# Mutating a minibinder against a Eubacteriales histidine kinase

The target was a histidine kinase from Eubacteriales, possibly a single domain of it.

Target sequence: MREDKSMLETLEQWGCETEKTMERFLDDKEFYQECYDLFIGGEGLEHLKCELDEGRITDAFVNAHGMKGTASNLGLVPIANILSKIVEPLRAGKTDGVMEQYDQLCEIWKKYATLCKNN

Starting binder sequence: MREEILEFASSNKELFKLILTYFARRYGPASSFARRMLDALEEGKLSREILEEFMEELLGMIRRAEEKGDPEEAARLKILALVMEGFMEELEQ

Backbone model:
């Protein structure tokens, strides 16, 4: 294990909320890492892309909204902020600007994936 | 003031689902529990009475983990229980 503080310090530098988040995880940094890896290493981006490509706006909204909730609970504020910019147009049944935000989401996701323990 | 409150007042449901997913992917009795909970959440078939039954089952798993000397598992199940309580409180709102 390379420095638990290194992961949390990096997340803080990226603008994430770590203090309240670790309180929710009872200071279990390794358990936080496991949940982080499940989210960042999961299939959310792929599913969202498919839903958007297929014009399934309601499904995309539900998915993006859920991803935002998860990001918020993990303290991943910059990710949650990009997801807000996806969620709001989709809530209104619109896709204007959504793919630009999705591309930004993919870029930040690659950055956050570098902190996954299993790589 | 809505931005900060709404952002950090995110649904405990999503954290609950994430932690359930952690347990569902592991071998053991907690995986069966977690999968049943995830199924019920997706189907929208969670009443307070059902959640109370799940909570009793979860507390039993915590006790068994403590008795077997598995403090890591017991601690993580306690986190699940705390998040589940938060979810149940939200349902009353």
């Amino acid at each position: 294990m390379r420095e638990d503080k290194s992961m949390l310090e990096t997340l803080e530098q990226w603008g994430c909320e770590t203090e309240k988040t670790m309180e929710r995880f009872l200071d279990d940094k390794e358990f936080y890492q496991e949940c982080y890896d499940l989210f960042i290493g999961g299939e959310g981006l792929e599913h969202l892309k498919c839903e958007l490509d297929e014009g399934r706006i309601t499904d995309a909204f539900v998915n993006a909204h859920g991803m935002k909730g998860t990001a918020s609970n993990l303290g991943l504020v910059p990710i949650a902020n990009i997801l807000s910019k996806i969620v709001e147009p989709l809530r209104a049944g619109k896709t204007d600007g959504v793919m630009e935000q999705y591309d930004q989401l993919c870029e930040i996701w690659k950055k956050y994936a570098t902190l996954c323990k299993n790589n | 003031m809505r931005e900060e409150i709404l952002e950090f007042a995110s649904s405990n449901k999503e954290l609950f689902k994430l932690i359930l997913t952690y347990f569902a992917r592991r071998y053991g009795p907690a995986s069966s529990f977690a999968r049943r909970m995830l199924d019920a959440l997706e189907e929208g078939k969670l009443s307070r009475e059902i959640l109370e039954e799940f909570m009793e089952e979860l507390l039993g798993m915590i006790r068994r983990a403590e008795e077997k000397g598995d403090p890591e598992e017991a601690a993580r199940l306690k986190i699940l229980a705390l998040v589940m309580e938060g979810f149940m409180e939200e349902l009353e709102q």

All structures and binding outcomes here were predicted by computer, and none was measured.

## 1. E7K

The binder mutation E7K had a neutral predicted effect relative to the starting design, which remained the reference. In a binder loop, E7 had only grazed target S72, and K7 found no lasting partner. Elsewhere, binder R76 gained a salt bridge to target E30, without evident benefit.

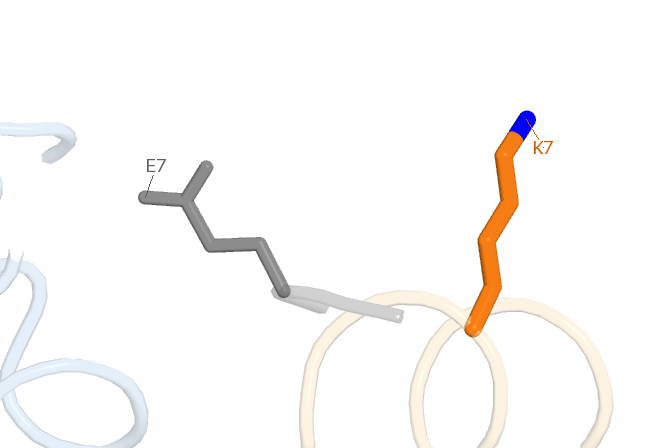
E7K, with the old binder laid onto the new pose, the old side chain gray and the new orange; target residues, blue in close-ups, are too distant to appear. In every panel, a dashed line is a polar contact in that particular model; only those that persist from model to model count as bonds in the text.

## 2. E14Q and R76K

Together, E14Q and R76K had a strongly negative predicted effect. In binder helix 1, E14 had rested against target G66 and G69, whereas Q14 hydrogen-bonded to target N63 and M67 in a shifted pose. In helix 4, K76 kept the salt bridge to target D28 but lost arginine's packing against target F31. A flat guanidinium group may suit that ring better than an amine does, though neither mutation was tested alone.

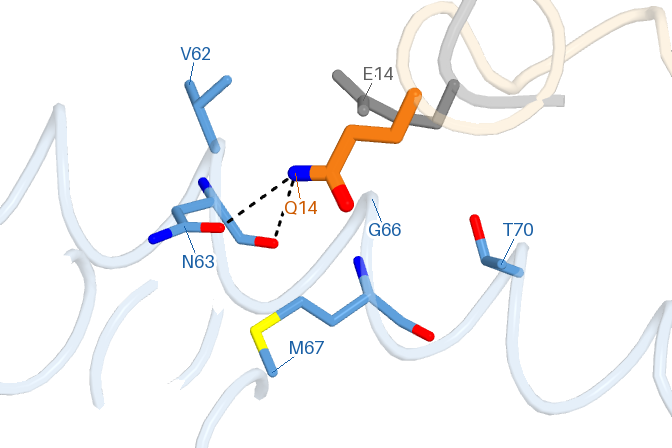
E14Q near target N63, G66 and M67, with the old binder laid onto the new pose.

## 3. A75R

For A75R, the predicted effect was large and positive. The alanine in binder helix 4 had made no stable contact, but arginine reached target L26 and D28 and formed a salt bridge with the latter. Its binder neighbor R76 also gained a salt bridge to target E30. A long, positively charged side chain apparently suited this loop, where a hydrophobic residue lay close to an acid. This design became the reference.

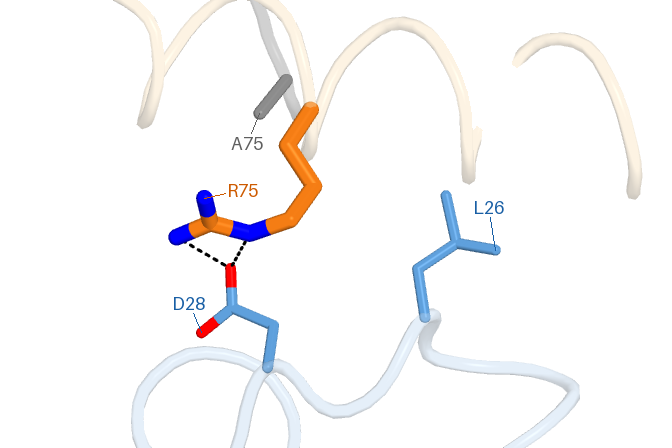
A75R beside target L26 and D28.

## 4. S11L and A30I

Combining S11L with A30I gave a negative predicted effect. Binder loop residue 11 kept its backbone hydrogen bond to target N73, but its packing moved from target G69 to N73. Position 30, in binder helix 2, had no persistent contact before or after. These small changes did not clearly explain the decline.

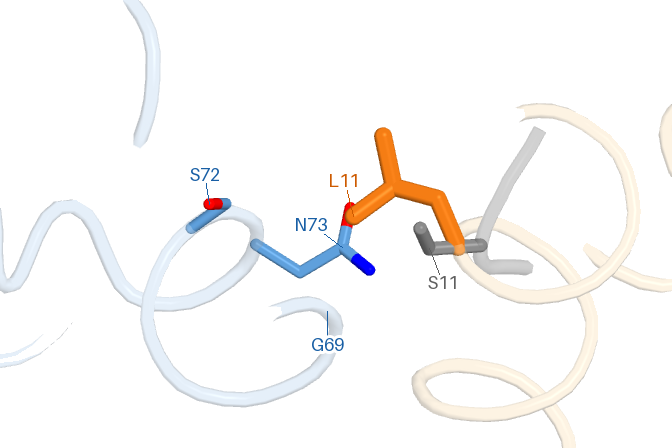
S11L near target G69, S72 and N73.

## 5. F8Y and R76M

The predicted effect of F8Y with R76M was strongly negative, and the binder could not be placed reliably. In the reference, binder loop residue F8 had no steady partner, while R76 lay against target F31 and paired with target D28 and E30. Methionine cannot form those salt bridges, a plausible cause that this double mutation could not isolate.

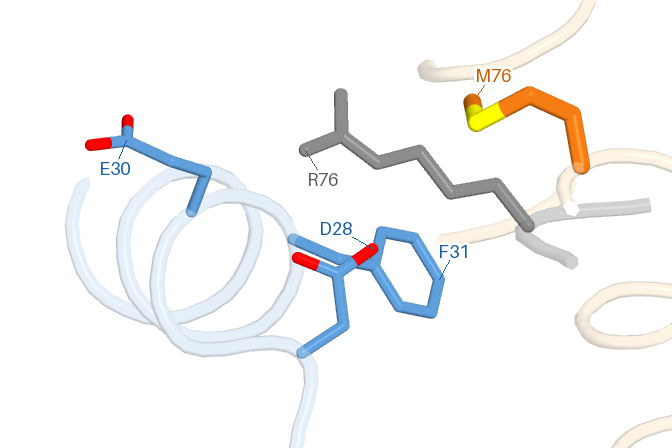
R76M with target D28, E30 and F31.

## 6. E14L and L15V

E14L and L15V, both in binder helix 1, produced a large negative predicted effect. No trustworthy pose emerged. Previously, E14 had touched target G66, and L15 had lain against target R24 and N73. Shorter, β-branched valine may have lost that reach or weakened the helix, but removing the acid at position 14 could also have mattered.

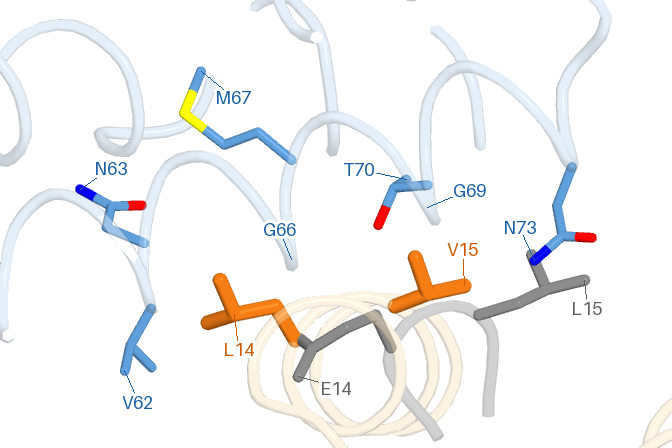
L15V and E14L laid onto the earlier design's pose, near target G66, G69, T70 and N73.

## 7. S11T and Y22F

With S11T and Y22F, the predicted effect was negative. Binder T11 preserved serine's contacts and added a hydrogen bond to target N73. In helix 1, F22 sat against target F31 and E34, as tyrosine had. The contacts therefore left the result unexplained, and either the added methyl or the missing hydroxyl could have been responsible.

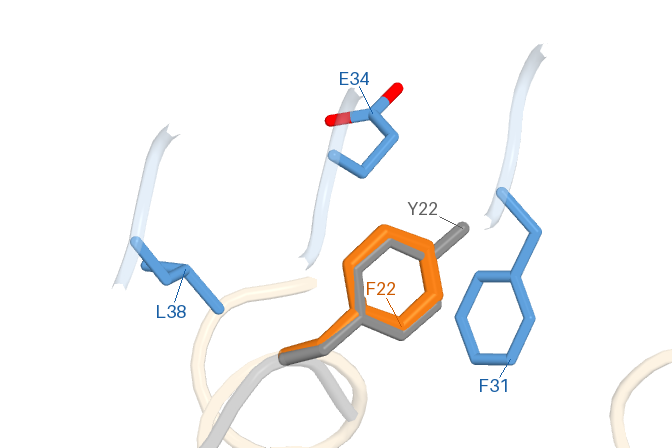
Y22F beside target F31, E34 and L38.

## 8. L15S and E72N

The design carrying L15S and E72N showed a negative predicted effect. Binder S15 hydrogen-bonded to target N73 but gave up leucine's packing against target R24 and N73. In binder helix 4, E72N removed a like charge near target E30. The lost packing probably outweighed any relief from repulsion.

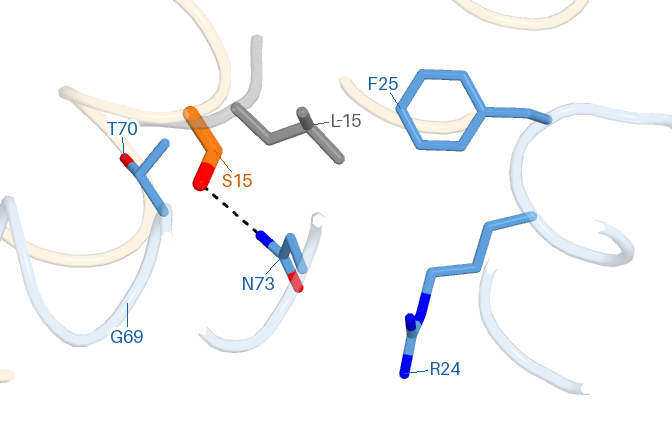
L15S among target R24, F25, T70 and N73.

## 9. R25Q and I79V

R25Q and I79V had a positive predicted effect, and both were carried into the reference. In binder helix 1, Q25 only brushed target L38, against which arginine had packed. In helix 4, V79 retained isoleucine's contacts with target F25, L26 and F31. The smaller side chain seemed sufficient for this hydrophobic patch, but no new contact accounted for the gain.

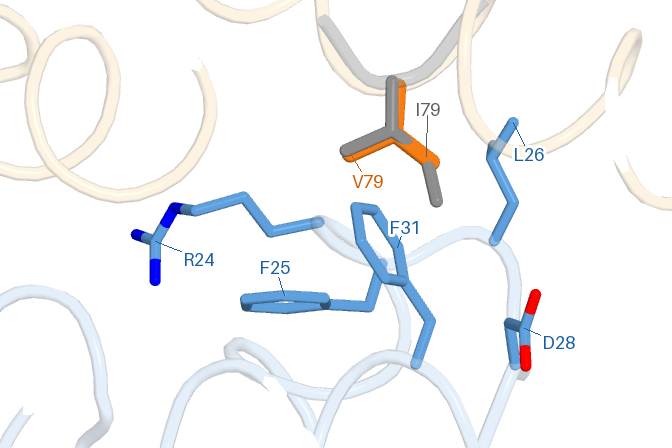
I79V facing target F25, L26 and F31.

## 10. E14D and L15F

Pairing E14D with L15F gave a positive predicted effect. Binder D14 stayed against target G66. F15 kept leucine's contacts with target R24 and N73, added target F25, T70 and L74, and made a backbone hydrogen bond to T70. Binder I19 also gained packing against target F25 and C35. The aromatic ring probably filled this site more fully, although its contribution was not separated from that of D14. This design became the reference.

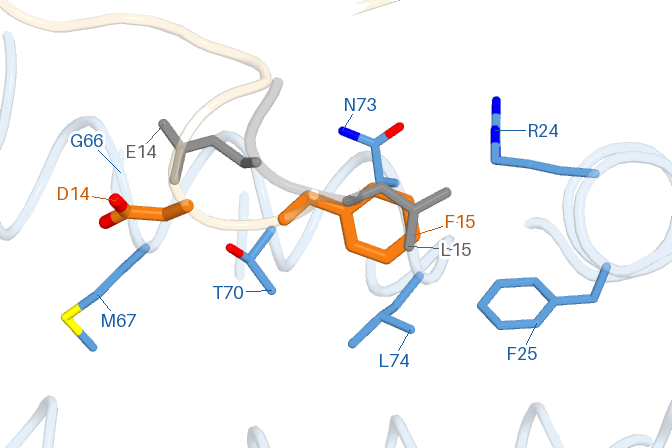
L15F and E14D with target R24, F25, G66, T70, N73 and L74.

## 11. F15G and F33V

For F15G with F33V, the predicted effect was sharply negative, and the pose was uncertain. Glycine removed the ring that had nestled among target F25, L74 and their neighbors. Binder F33, in helix 2, had made no regular target contact, so any harm from valine there was presumably indirect, perhaps through the binder's fold.

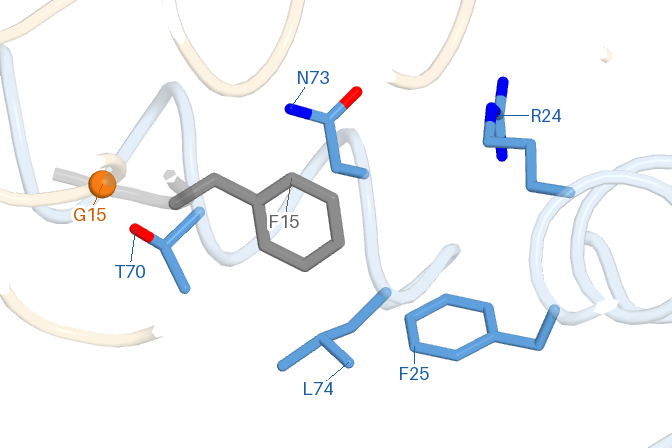
F15G near target R24, F25, T70, N73 and L74.

## 12. F15Q

On its own, F15Q had a large negative predicted effect. Of the ring's partners, glutamine retained only target R24. The pose shifted: binder D14 left target G66, and binder L18 exchanged target L38 and F39 for L74. New contacts, including a salt bridge from binder R76 to target E34, did not compensate. A flexible polar side chain appeared to be a poor substitute for the hydrophobic ring.

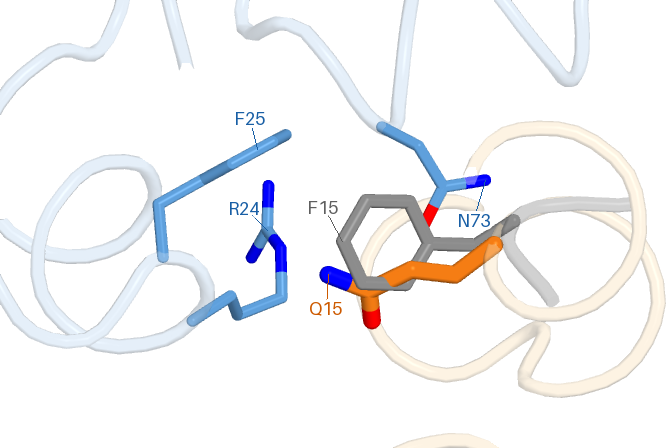
F15Q near target R24, F25 and N73, with the old binder laid onto the new pose.

## 13. F15G and E72K

The predicted effect of F15G plus E72K was negative. In an altered pose, binder G15 scarcely reached target N73, binder L18 lost target L38 and F39, and binder I19 lost target C35. Binder K72 formed a salt bridge with target E30, but this charge pair apparently could not replace the missing hydrophobic packing.

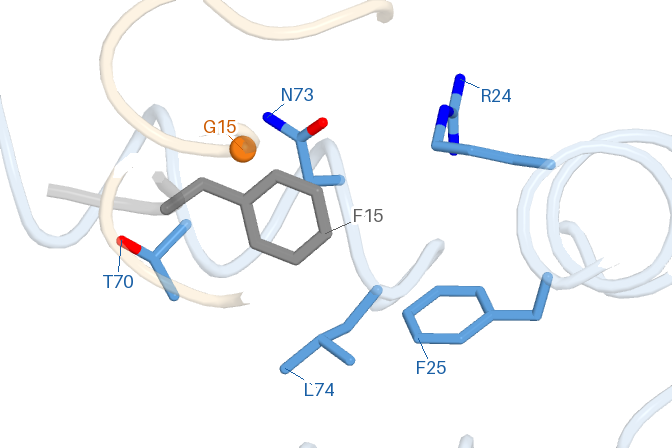
F15G with target F25, T70, N73 and L74.

## 14. S11N and K78R

S11N and K78R were essentially neutral in predicted effect, so the reference stood. Like serine, binder N11 only skimmed target H65, G69 and N73. Position 78, in binder helix 4, remained at the fringe of target L26. A new backbone hydrogen bond between binder S10 and target H65 brought no clear advantage.

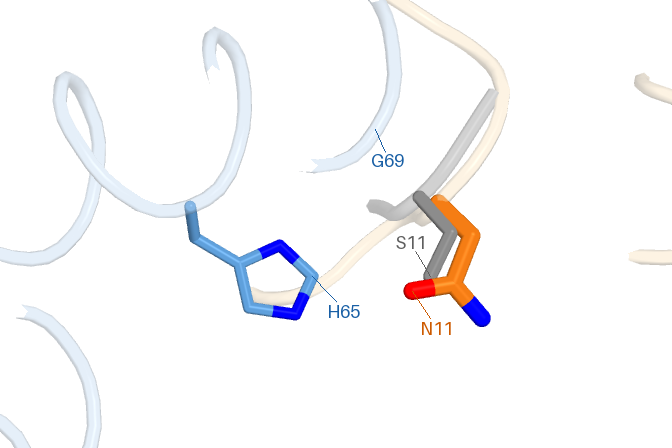
S11N beside target H65 and G69.

## 15. F15G

F15G alone gave a strongly negative predicted effect. The ring's contacts dwindled to a faint touch on target N73. Binder L18 again lost target L38 and F39, and binder I19 lost target C35, while binder S11 and D14 settled against target G69. The ring thus seemed to support packing farther along helix 1. The milder decline in design 13 suggested that E72K had offset part of the damage there.

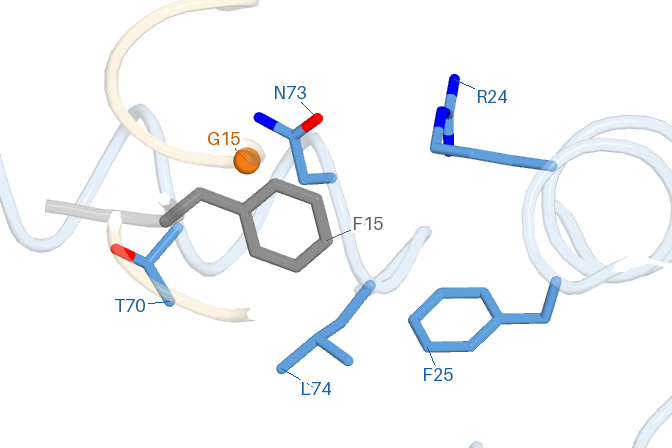
F15G among target R24, F25, T70, N73 and L74.

## 16. S11L and E72K

Introducing S11L and E72K had no appreciable predicted effect, and neither was kept. Binder L11 packed against target H65 and G69, and binder K72 again paired with target E30. With F15 in place, these added contacts brought no net gain, for reasons the structure did not reveal.

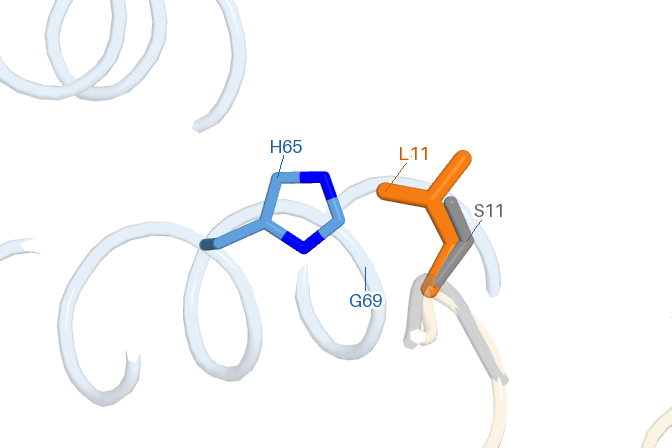
S11L next to target H65 and G69.

## 17. S11A and R75E

S11A with R75E had a negative predicted effect. Binder A11, like serine, made only glancing contacts around target H65 and G69. Binder E75 lost arginine's salt bridge to target D28 and hardly touched target L26. Charge reversal near an acid was the likelier cause, consistent with the isolated benefit of A75R in design 3.

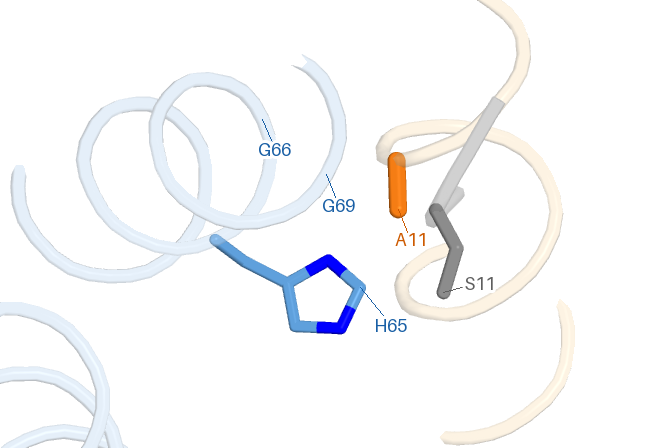
S11A near target H65, G66 and G69.

## The final design and what the target favors

Design 10 was the best overall, carrying E14D, L15F, R25Q, A75R and I79V. Their combined predicted effect relative to the start was strongly positive, and the interface was modelled with confidence.

Final binder sequence: MREEILEFASSNKDFFKLILTYFAQRYGPASSFARRMLDALEEGKLSREILEEFMEELLGMIRRAEEKGDPEEARRLKVLALVMEGFMEELEQ

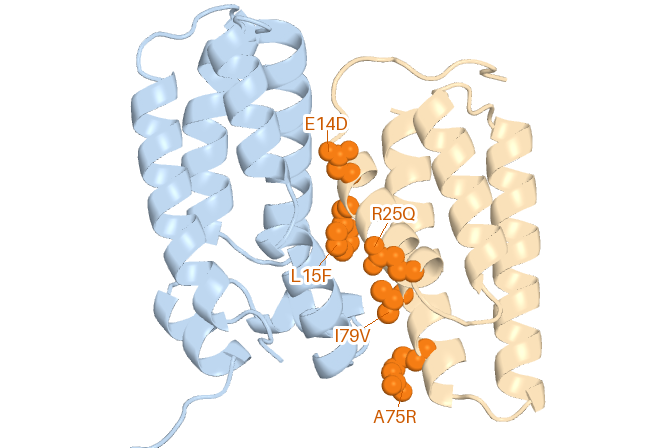
The final complex, with the target pale blue, the binder pale orange and the side chains that differ from the start as orange spheres.

The predictions favored a hydrophobic face on binder helix 1, with a large aromatic residue at position 15 against target F25, T70, N73 and L74. Binder L18 covered target C35, L38 and F39, while binder I19, Y22 and F23 gathered around target F31. From helix 4, a compact hydrophobic valine at position 79 sufficed to meet target F25, L26 and F31.

Beside this core, the predictions favored positive charge facing the target's acids. Binder R75 and R76 both paired with target D28, and binder R26 paired with target E34. Of these, only R75 had its benefit isolated. An acid at binder position 14 and tyrosine at 22 also seemed worth retaining, though the evidence came from paired mutations.

The predictions argued against small or polar residues at binder position 15, an acid at 75 and replacement of the arginine at 76. No design that altered position 11 or 72 improved on its reference, so extra contacts there appeared less valuable than aromatic packing at the center and arginines reaching target D28.